A nanobody against acetoacetate decarboxylase

The starting design is a 125-residue nanobody (VHH) that sits across strands and adjoining loops of acetoacetate decarboxylase from Pseudonocardiaceae, mainly using its first and third binding loops, CDR1 and CDR3. All structures and binding outcomes here are computed, and none is measured.

Target sequence: MSSPQPPRPLPATPDTTPEHGMSDHALSEYPPAPWRLTADAYLSLWTVPVADLSRLPAGERPVTVGGTAFVATAWFDYLPSGQMSYHELLSAVVVRSGLTPTATITEIWVDSPASKAGGRNLWAIPKELADLEFAHGRGFNATAVAAGAGAPAGEGVAGGEGVAGGDWIATAAFSPRPALPARVPASFAIRQESAGGPLTSAVRSSAKPGAATAAWNINPHGPLGYLAGRTPMFSAHLSGARIRFGG

Starting design: EVQLVESGGGLVQPGGSLTLSCAASGFSILFMNMAWYRQAPGKKRELVAGITDGGSTKYMDSVKGRFTISRDNAKNSVYLQMNSLRAEDTAVYYCATAKGTNPEKRFRASRVSLWGQGTLVTVSS

A model of the two together, with the target as the first chain:
Amino acid sequence: MSSPQPPRPLPATPDTTPEHGMSDHALSEYPPAPWRLTADAYLSLWTVPVADLSRLPAGERPVTVGGTAFVATAWFDYLPSGQMSYHELLSAVVVRSGLTPTATITEIWVDSPASKAGGRNLWAIPKELADLEFAHGRGFNATAVAAGAGAPAGEGVAGGEGVAGGDWIATAAFSPRPALPARVPASFAIRQESAGGPLTSAVRSSAKPGAATAAWNINPHGPLGYLAGRTPMFSAHLSGARIRFGG
Amino acid sequence: EVQLVESGGGLVQPGGSLTLSCAASGFSILFMNMAWYRQAPGKKRELVAGITDGGSTKYMDSVKGRFTISRDNAKNSVYLQMNSLRAEDTAVYYCATAKGTNPEKRFRASRVSLWGQGTLVTVSS
């Protein structure tokens, strides 16, 4: 099975002069840093024994209380009002970094090739492609299925079996309470291992937060399996988030 | 403020041609999948043609060879050239943004993140 680490994007190179109707603005495979995105987000915070954090790079130290670490999982619905519009699921470990709130993303899936290429190349964020489905109604429901290696894309009869995706990763249902009417700013950092050493990227954001309850179903044999059977300590939603990443 | 505005609909005889235009405002289409859908009275909204941010296209079978989707990222616009029009092409046509990488799912109407207001095309003898 091919690794979920596809190759870096090819440079956008015109093979003809600009007068053939090709836009110079269409040559990039992803926007340059910083990214300005808007989103609705649904997140949960978990407490996890440090021994169960097998994916954290060796040089990172989790924030702990009594031998337990803090993990955040989040679904992002990136909206057309930002530079890119796509779905995302991530998990991140809260890590030590002086006075700046900092996390290391350990798993992340997106359904945008531009987001995958840019996140990997600009910030060493280990994005993989997945089939992500979000449904909005009285609450929020989400499903993530890994991208299937070598399987042709096709209609989803009985779901993901050998057609357009791999094995399931997680589902979640959130029951959000009304968001606060005021925007709350937040600044934090994402630190990732890269070939040139640790890379720290700033995130500045604001959103209207609200409490939520969440129910997760996690494939115990999947990449989030260490969370299977656990209950998050806290869940929330972020309405109308404005995010400046990497700048 | 974020919107898609279609234009170019109207009344046309069978065998005729129309060009639909879709202008995006308040956001850039540069890194977004775009599509045209149509809805005839009493029918479900269905994909007509889609185009990815990388330029790959998809067409419903009944319009292949007659319709062409294109994008002009510098003008922040998407177009649908419709040739050899038939009575069954009569519908309201919608421009839309879409999300996802799965070729079988990315242009499903349930995955649309933003719809235009629609433009009516009537093909009538």
């Amino acid at each position: 099975m091919s690794s979920p680490q596809p190759p870096r994007p090819l440079p956008a190179t015109p093979d003809t002069t600009p007068e053939h109707g090709m836009s110079d603005h269409a040559l990039s495979e992803y926007p340059p840093a910083p990214w300005r995105l808007t989103a609705d987000a649904y997140l949960s915070l978990w407490t996890v024994p440090v021994a169960d954090l097998s994916r954290l790079p060796a040089g990172e130290r989790p924030v702990t209380v009594g031998g337990t670490a803090f993990v955040a999982t989040a679904w992002f619905d990136y909206l057309p009002s930002g530079q890119m519009s796509y779905h995302e699921l991530l998990s991140a470990v809260v890590v030590r970094s002086g006075l700046t709130p900092t996390a290391t993303i350990t798993e992340i899936w997106v359904d945008s090739p531009a987001s995958k290429a840019g996140g990997r190349n600009l910030w060493a964020i280990p994005k993989e492609l997945a089939d992500l489905e979000f449904a909005h109604g009285r609450g929020f429901n989400a499903t993530a299925v890994a991208a299937g290696a070598g399987a042709p894309a096709g209609e989803g009869v009985a779901g993901g079996e050998g057609v357009a995706g791999g094995d399931w990763i997680a589902t979640a249902a959130f029951s959000p309470r009304p968001a606060l009417p005021a925007r709350v700013p937040a600044s934090f950092a994402i630190r990732q291992e890269s070939a040139g050493g640790p890379l720290t990227s700033a995130v500045r954001s604001s959103a209207k937060p609200g409490a939520a309850t969440a129910a997760w179903n996690i494939n115990p044999h999947g990449p989030l399996g260490y969370l299977a059977g656990r209950t998050p300590m806290f869940s929330a939603h972020l309405s109308g988030a404005r995010i400046r990443f990497g700048g | 403020e974020v919107q898609l505005v279609e234009s170019g609909g109207g009344l046309v005889q069978p065998g005729g041609s129309l060009t639909l235009s879709c202008a995006a405002s308040g956001f850039s289409i540069l890194f977004m999948n775009m599509a045209w859908y149509r809805q005839a009275p009493g029918k479900k909204r269905e994909l007509v043609a889609g185009i990815t941010d990388g330029g790959s296209t998809k067409y419903m079978d009944s319009v292949k060879g007659r319709f062409t989707i294109s994008r002009d990222n510098a003008k922040n616009s998407v177009y649908l050239q419709m040739n050899s029009l038939r009575a069954e092409d009569t519908a309201v046509y919608y421009c839309a943004t879409a999300k996802g990488t799965n070729p079988e799912k990315r242009f499903r109407a349930s995955r649309v993140s933003l719809w235009g207001q629609g433009t009516l095309v009537t093909v009538s003898s």

Numbering runs sequentially along each chain and follows no antibody scheme. One part of the interface relies on packing. Binder residues F27, M32, S113 and L114 gather around target P80, with M32 also reaching target M84 and S85. Binder V2 rests on target S81, and binder F31 lies against target E29, Y30, P31, M84 and A114.

The other part is polar, with CDR3 facing an acidic surface. Binder K99 forms a salt bridge with target D77, binder K105 with target D131, and binder R111 with target D111, D131 and E133. Binder N102 hydrogen-bonds to target D131, while binder T101 touches target D111 and P113.

Trial 1. T101R, in CDR3, seems to diminish predicted affinity. The threonine rests on target D111 and P113. Arginine keeps D111, leaves P113 and extends along target L129, A130 and D131, making a salt bridge with D131. Binder K105 loses its own bridge to that aspartate as the pose shifts, so the new charge probably displaces an existing interaction instead of adding to it.

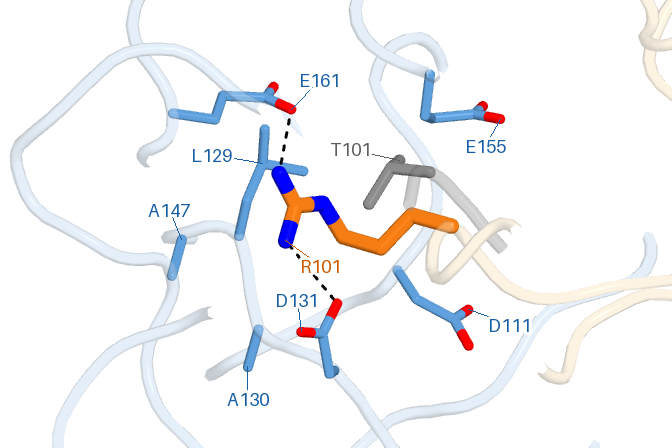
T101R near target D111, L129, A130 and D131, with the old side chain gray, the new one orange and target residues blue. Throughout, dashed lines are the polar contacts of just the one model drawn; only those that persist from model to model count as bonds in the text.

Trial 2. F27M and M32L in CDR1, with S113T in CDR3, against the running best: the predicted advantage goes to the running best. M27 still sits on target P80, but T113 only grazes it. L32 keeps target S85 while giving up the methionine's contacts with P80 and M84. Thinner packing on this target loop is a plausible cause, although no single swap can be blamed.

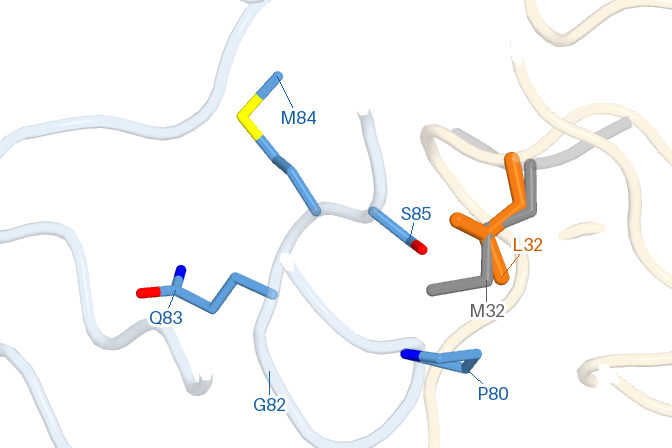
M32L beside target P80, G82, Q83, M84 and S85.

Trial 3. When S113H is introduced in CDR3, the modelled complex is much weaker. Histidine retains the serine's contact with target P80 and adds a hydrogen bond to target D77, and binder K105 gains a salt bridge to target E133 in the shifted pose. These apparent gains do not explain the loss. The larger ring may be hard to accommodate so close to D77, the partner of binder K99.

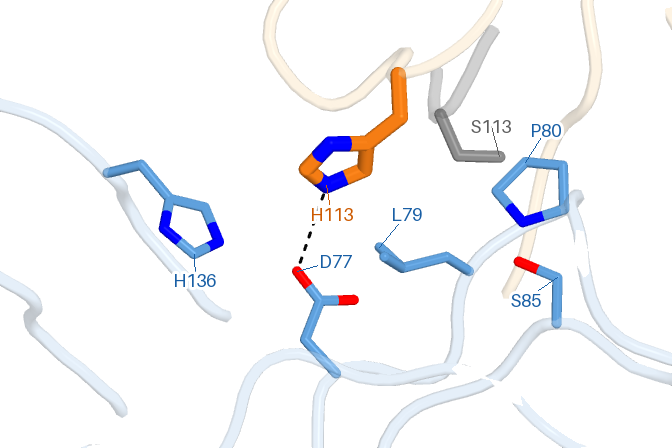
S113H with target D77, L79, P80 and S85.

Trial 4. With K105L introduced in CDR3, the computed affinity falls. The lysine both lies against target D131 and pairs with its charge. Leucine preserves the touch but cannot make the salt bridge, which suggests that the charge is the useful part of this side chain.

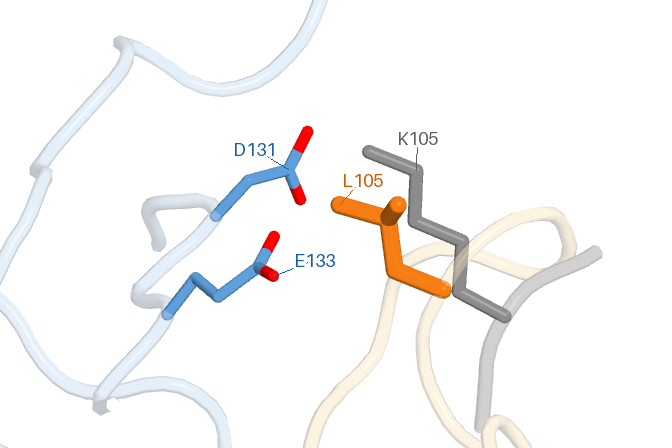
K105L next to target D131 and E133.

Trial 5. The effect of K105R is predicted binding comparable to the running best. Arginine trades the salt bridge with target D131 for one with nearby E133, and binder R111 picks up a hydrogen bond to target H87 as the pose adjusts. Either positive side chain appears able to find a partner on this acidic strand. The swap is not carried forward.

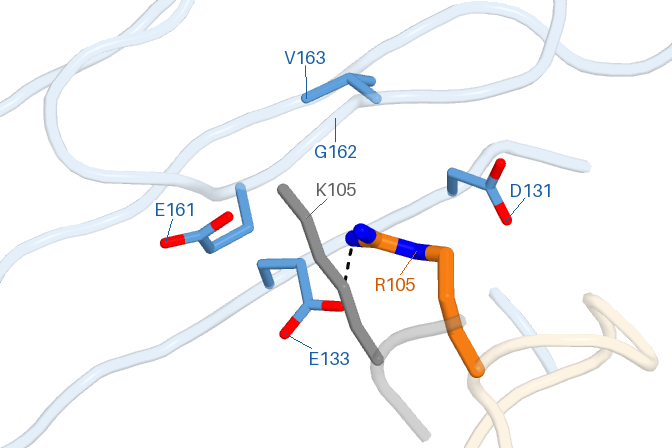
K105R with target D131, E133 and E161.

Trial 6. K99F, in CDR3, seems to diminish predicted affinity sharply. The lysine bridges to target D77, hydrogen-bonds to the backbone of target Y78 and lies along target S85, Y86 and H87. A phenyl ring offers neither a charge nor a hydrogen-bond donor. The variant cannot be placed reliably on the target, so the loss of those polar links is an inferred cause.

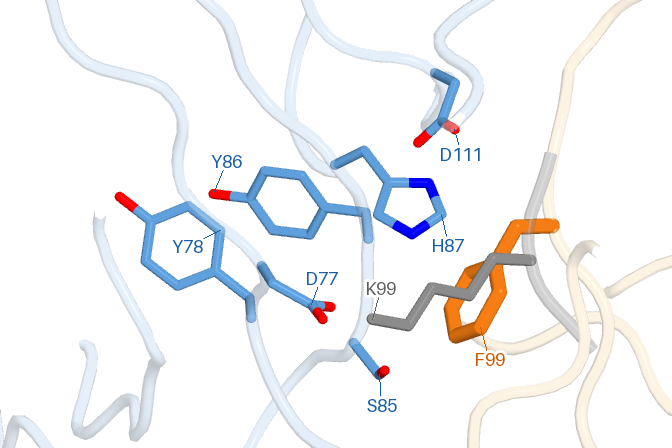
K99F at the site formed by target D77, Y78, S85, Y86 and H87.

Trial 7. K99N against the running best: a large predicted advantage to the running best. Again, no dependable pose emerges. Asparagine can donate hydrogen bonds, but it is neutral and shorter than lysine. Polarity alone seems insufficient where the original side chain reaches target D77 with a positive charge.

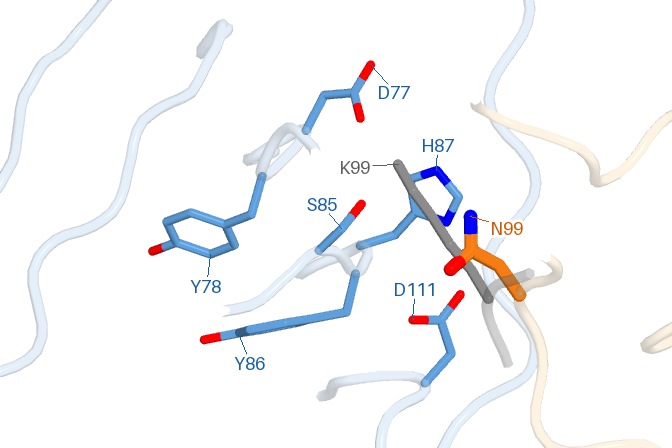
K99N with target D77, Y78, S85 and H87.

Trial 8. When K105E is introduced, the predicted complex is far weaker, and its geometry is too uncertain to read contacts from. The swap puts a negative charge where lysine pairs with target D131, close to target E133. Repulsion would fit the pattern at this position, where arginine is tolerated, neutral leucine costs something and glutamate costs much more.

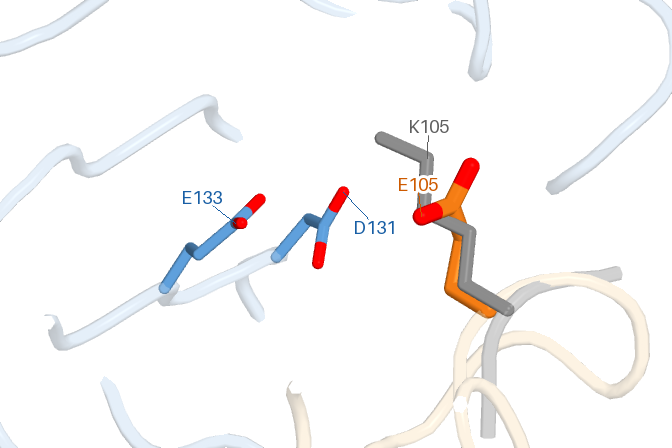
K105E alongside target D131 and E133.

Trial 9. With K99R, T101N and E104N introduced together in CDR3, the computed affinity rises. R99 keeps the salt bridge to target D77 and the hydrogen bond to the Y78 backbone, and it adds hydrogen bonds to target S85 and H87, as suits arginine's broad, donor-rich tip. N101 exchanges the contact with target P113 for L129 and forms a backbone-to-backbone hydrogen bond with target D111. Binder position 104 has no stable contact before or after. The richer hydrogen bonding may account for the gain, but the credit cannot be divided. All three swaps enter the running best.

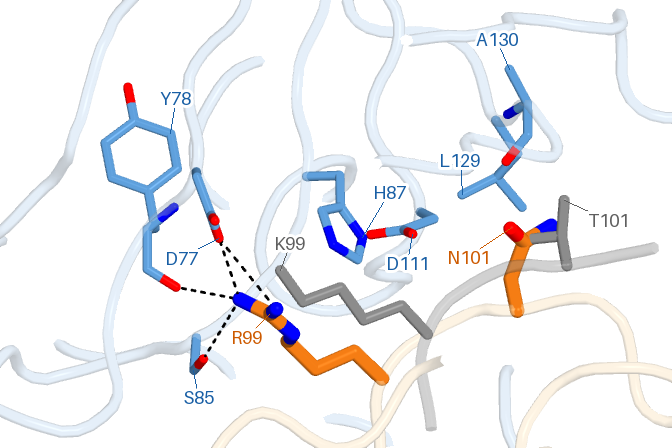
K99R and T101N with target D77, Y78, S85, H87, D111 and L129.

Trial 10. The effect of R99L is greatly reduced predicted binding relative to the new running best. Leucine can reproduce neither the arginine's salt bridge to target D77 nor its side-chain hydrogen bonds, and the variant has no trustworthy pose. Together with the phenylalanine and asparagine results, this points to a need for a long, positive side chain.

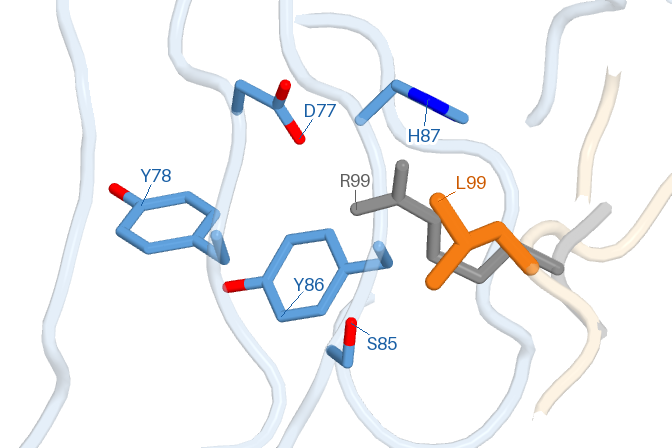
R99L laid onto the earlier design's pose, with target D77, Y78, S85, Y86 and H87.

Trial 11. N101Y seems to enhance predicted affinity. Tyrosine retains the backbone hydrogen bond with target D111 and the packing against D111 and L129, then spreads onto target P113, A130, D131 and A147. The likely benefit is a broad, neutral ring that covers more surface than asparagine or threonine while leaving binder K105 paired with target D131. Y101 joins the running best.

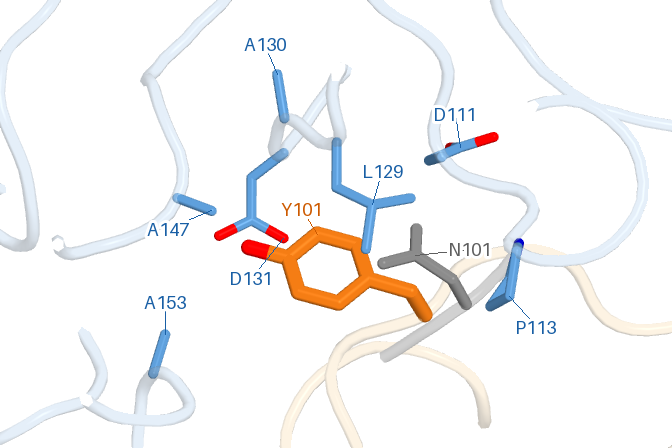
N101Y among target D111, P113, L129, A130, D131 and A147.

Trial 12. M32V, in CDR1, against the running best: the advantage in modelled binding lies with the running best. Methionine stretches across target P80, M84 and S85, whereas valine makes no lasting contact with the target. Both are hydrophobic, so the short, branched valine probably lacks the reach.

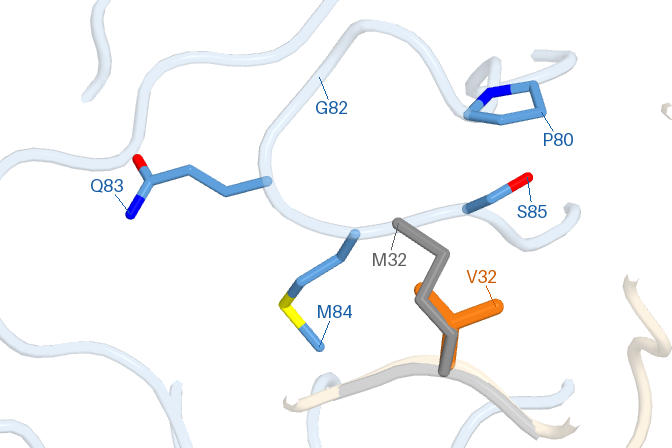
M32V facing target P80, M84 and S85.

Trial 13. When R106Y is introduced in CDR3, the computed complex is much weaker. The arginine only brushes target D24, and the tyrosine has no consistent partner. The pose moves, and binder R108 gains a salt bridge with target E133. These contacts do not account for so large a drop. An altered loop shape or the loss of positive charge near an acidic surface could contribute, but neither is established.

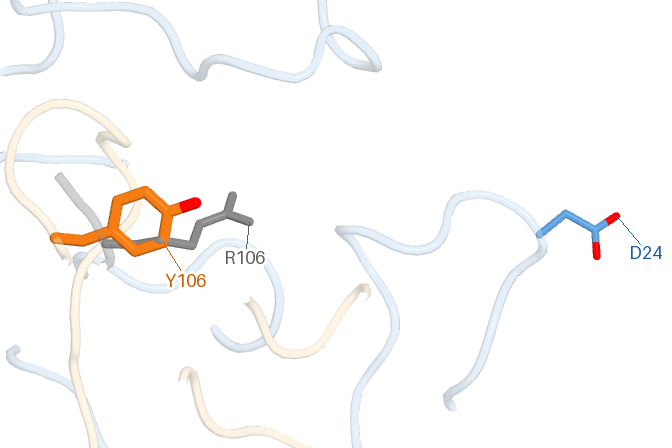
R106Y shown with target D24.

Trial 14. With M32Y introduced, the predicted affinity falls steeply. Tyrosine keeps the methionine's contacts with target P80, M84 and S85, adds Q83, and hydrogen-bonds to the target backbone at P80 and G82. The contacts alone would suggest a gain. The pose shifts, however, and fitting a rigid ring here may carry a cost. Taken with valine and, less directly, leucine, the result suggests that methionine offers a suitable mix of length and flexibility.

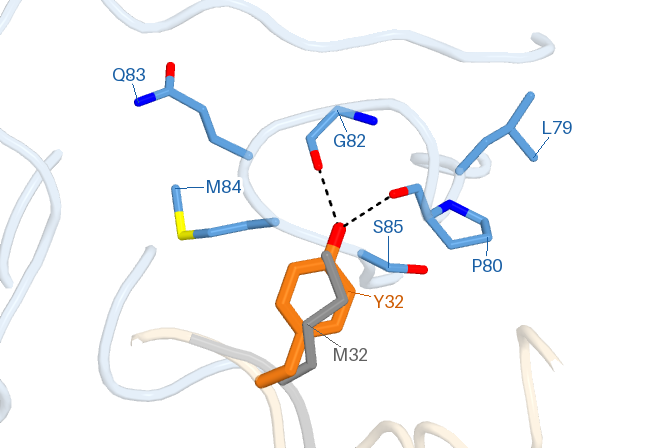
M32Y beside target P80, G82, Q83, M84 and S85.

Trial 15. The effect of Y101R is a large reduction in predicted binding. Arginine gives up the backbone hydrogen bond with target D111 and the packing against target P113 and A147. It forms a salt bridge with target D131, while binder K105 loses both its bridge and its packing there. This repeats the exchange in trial 1 and supports the idea that the two positive side chains compete for one aspartate.

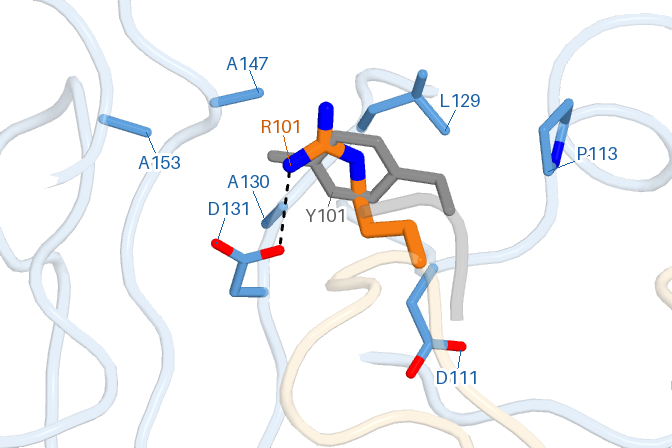
Y101R with target D111, P113, L129, A130, D131 and A147.

Trial 16. F27L in CDR1, combined with R99L and K105H in CDR3, seems to diminish predicted affinity severely. The original residues engage target P80, D77 and D131, respectively, and the variant gives no reliable pose for comparison. R99L causes a large predicted loss by itself in trial 10 and could be enough here. The effects of the smaller L27 and the mostly neutral H105 cannot be separated from it.

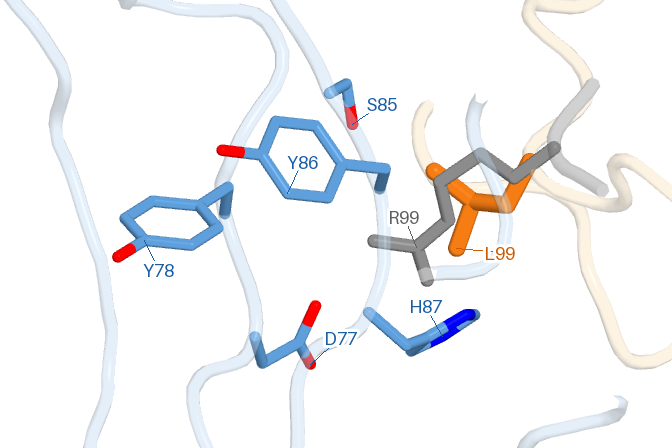
R99L overlaid on the earlier design's pose, near target D77, Y78, S85 and H87.

Trial 17. G54R, in CDR2, against the running best: the predicted advantage goes to the variant. Glycine has no persistent contact, while arginine lightly touches target L27, S28 and E29 in a shifted pose. Such faint contacts explain little on their own. General attraction to a loop carrying the acidic E29 is possible, although no salt bridge appears. The swap is kept.

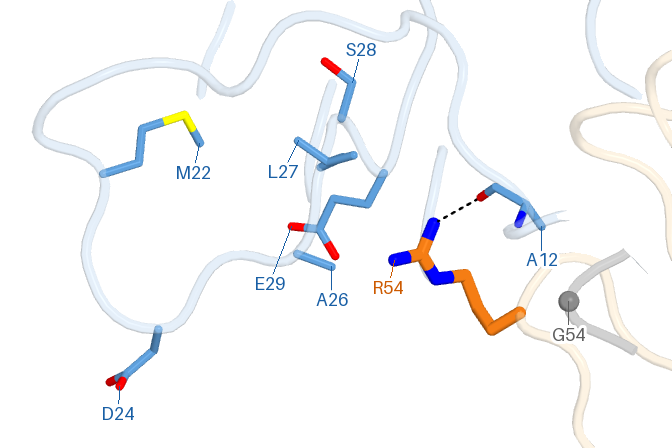
G54R near target D24, L27, S28 and E29.

The best design overall is that of trial 17, which differs from the start by G54R, K99R, T101Y and E104N. Its predicted binding is far better than that of the starting design, and its interface is modelled with confidence.

Final design: EVQLVESGGGLVQPGGSLTLSCAASGFSILFMNMAWYRQAPGKKRELVAGITDRGSTKYMDSVKGRFTISRDNAKNSVYLQMNSLRAEDTAVYYCATARGYNPNKRFRASRVSLWGQGTLVTVSS

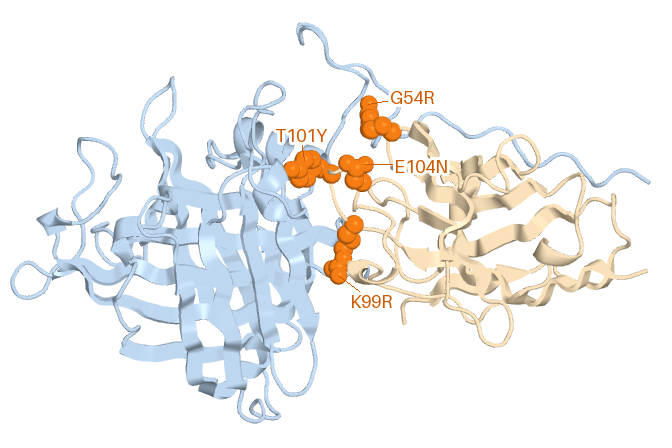
The whole final complex, with the target pale blue, the binder pale orange and the side chains that differ from the start as orange spheres.

For this target, the predictions favor a binder that places positive charges precisely along the acidic strands. Binder position 99 needs a long, basic side chain that reaches target D77 and the Y78 backbone. Lysine serves, and arginine is part of an improved combination. Binder position 105 accepts lysine or arginine, paired with target D131 or E133. Position 101 does best with tyrosine, which covers the target surface from D111 and P113 to L129 and A147. Arginine is also favored at the peripheral binder positions 54 and 106, for reasons the contacts leave unclear.

Around target P80, the predictions favor keeping the binder's flexible M32 and small S113, with F27 alongside, although F27 is never swapped alone. Binder V2, F31, N102, R111 and L114 also carry the final interface, but their alternatives are untested. The swaps to avoid are neutral residues at 99, leucine and especially an acid at 105, arginine at 101, valine or tyrosine at 32, tyrosine at 106 and histidine at 113. Extra contacts are an unreliable guide near the target's P80 loop, where the rings tried at binder positions 32 and 113 add hydrogen bonds yet greatly weaken predicted binding.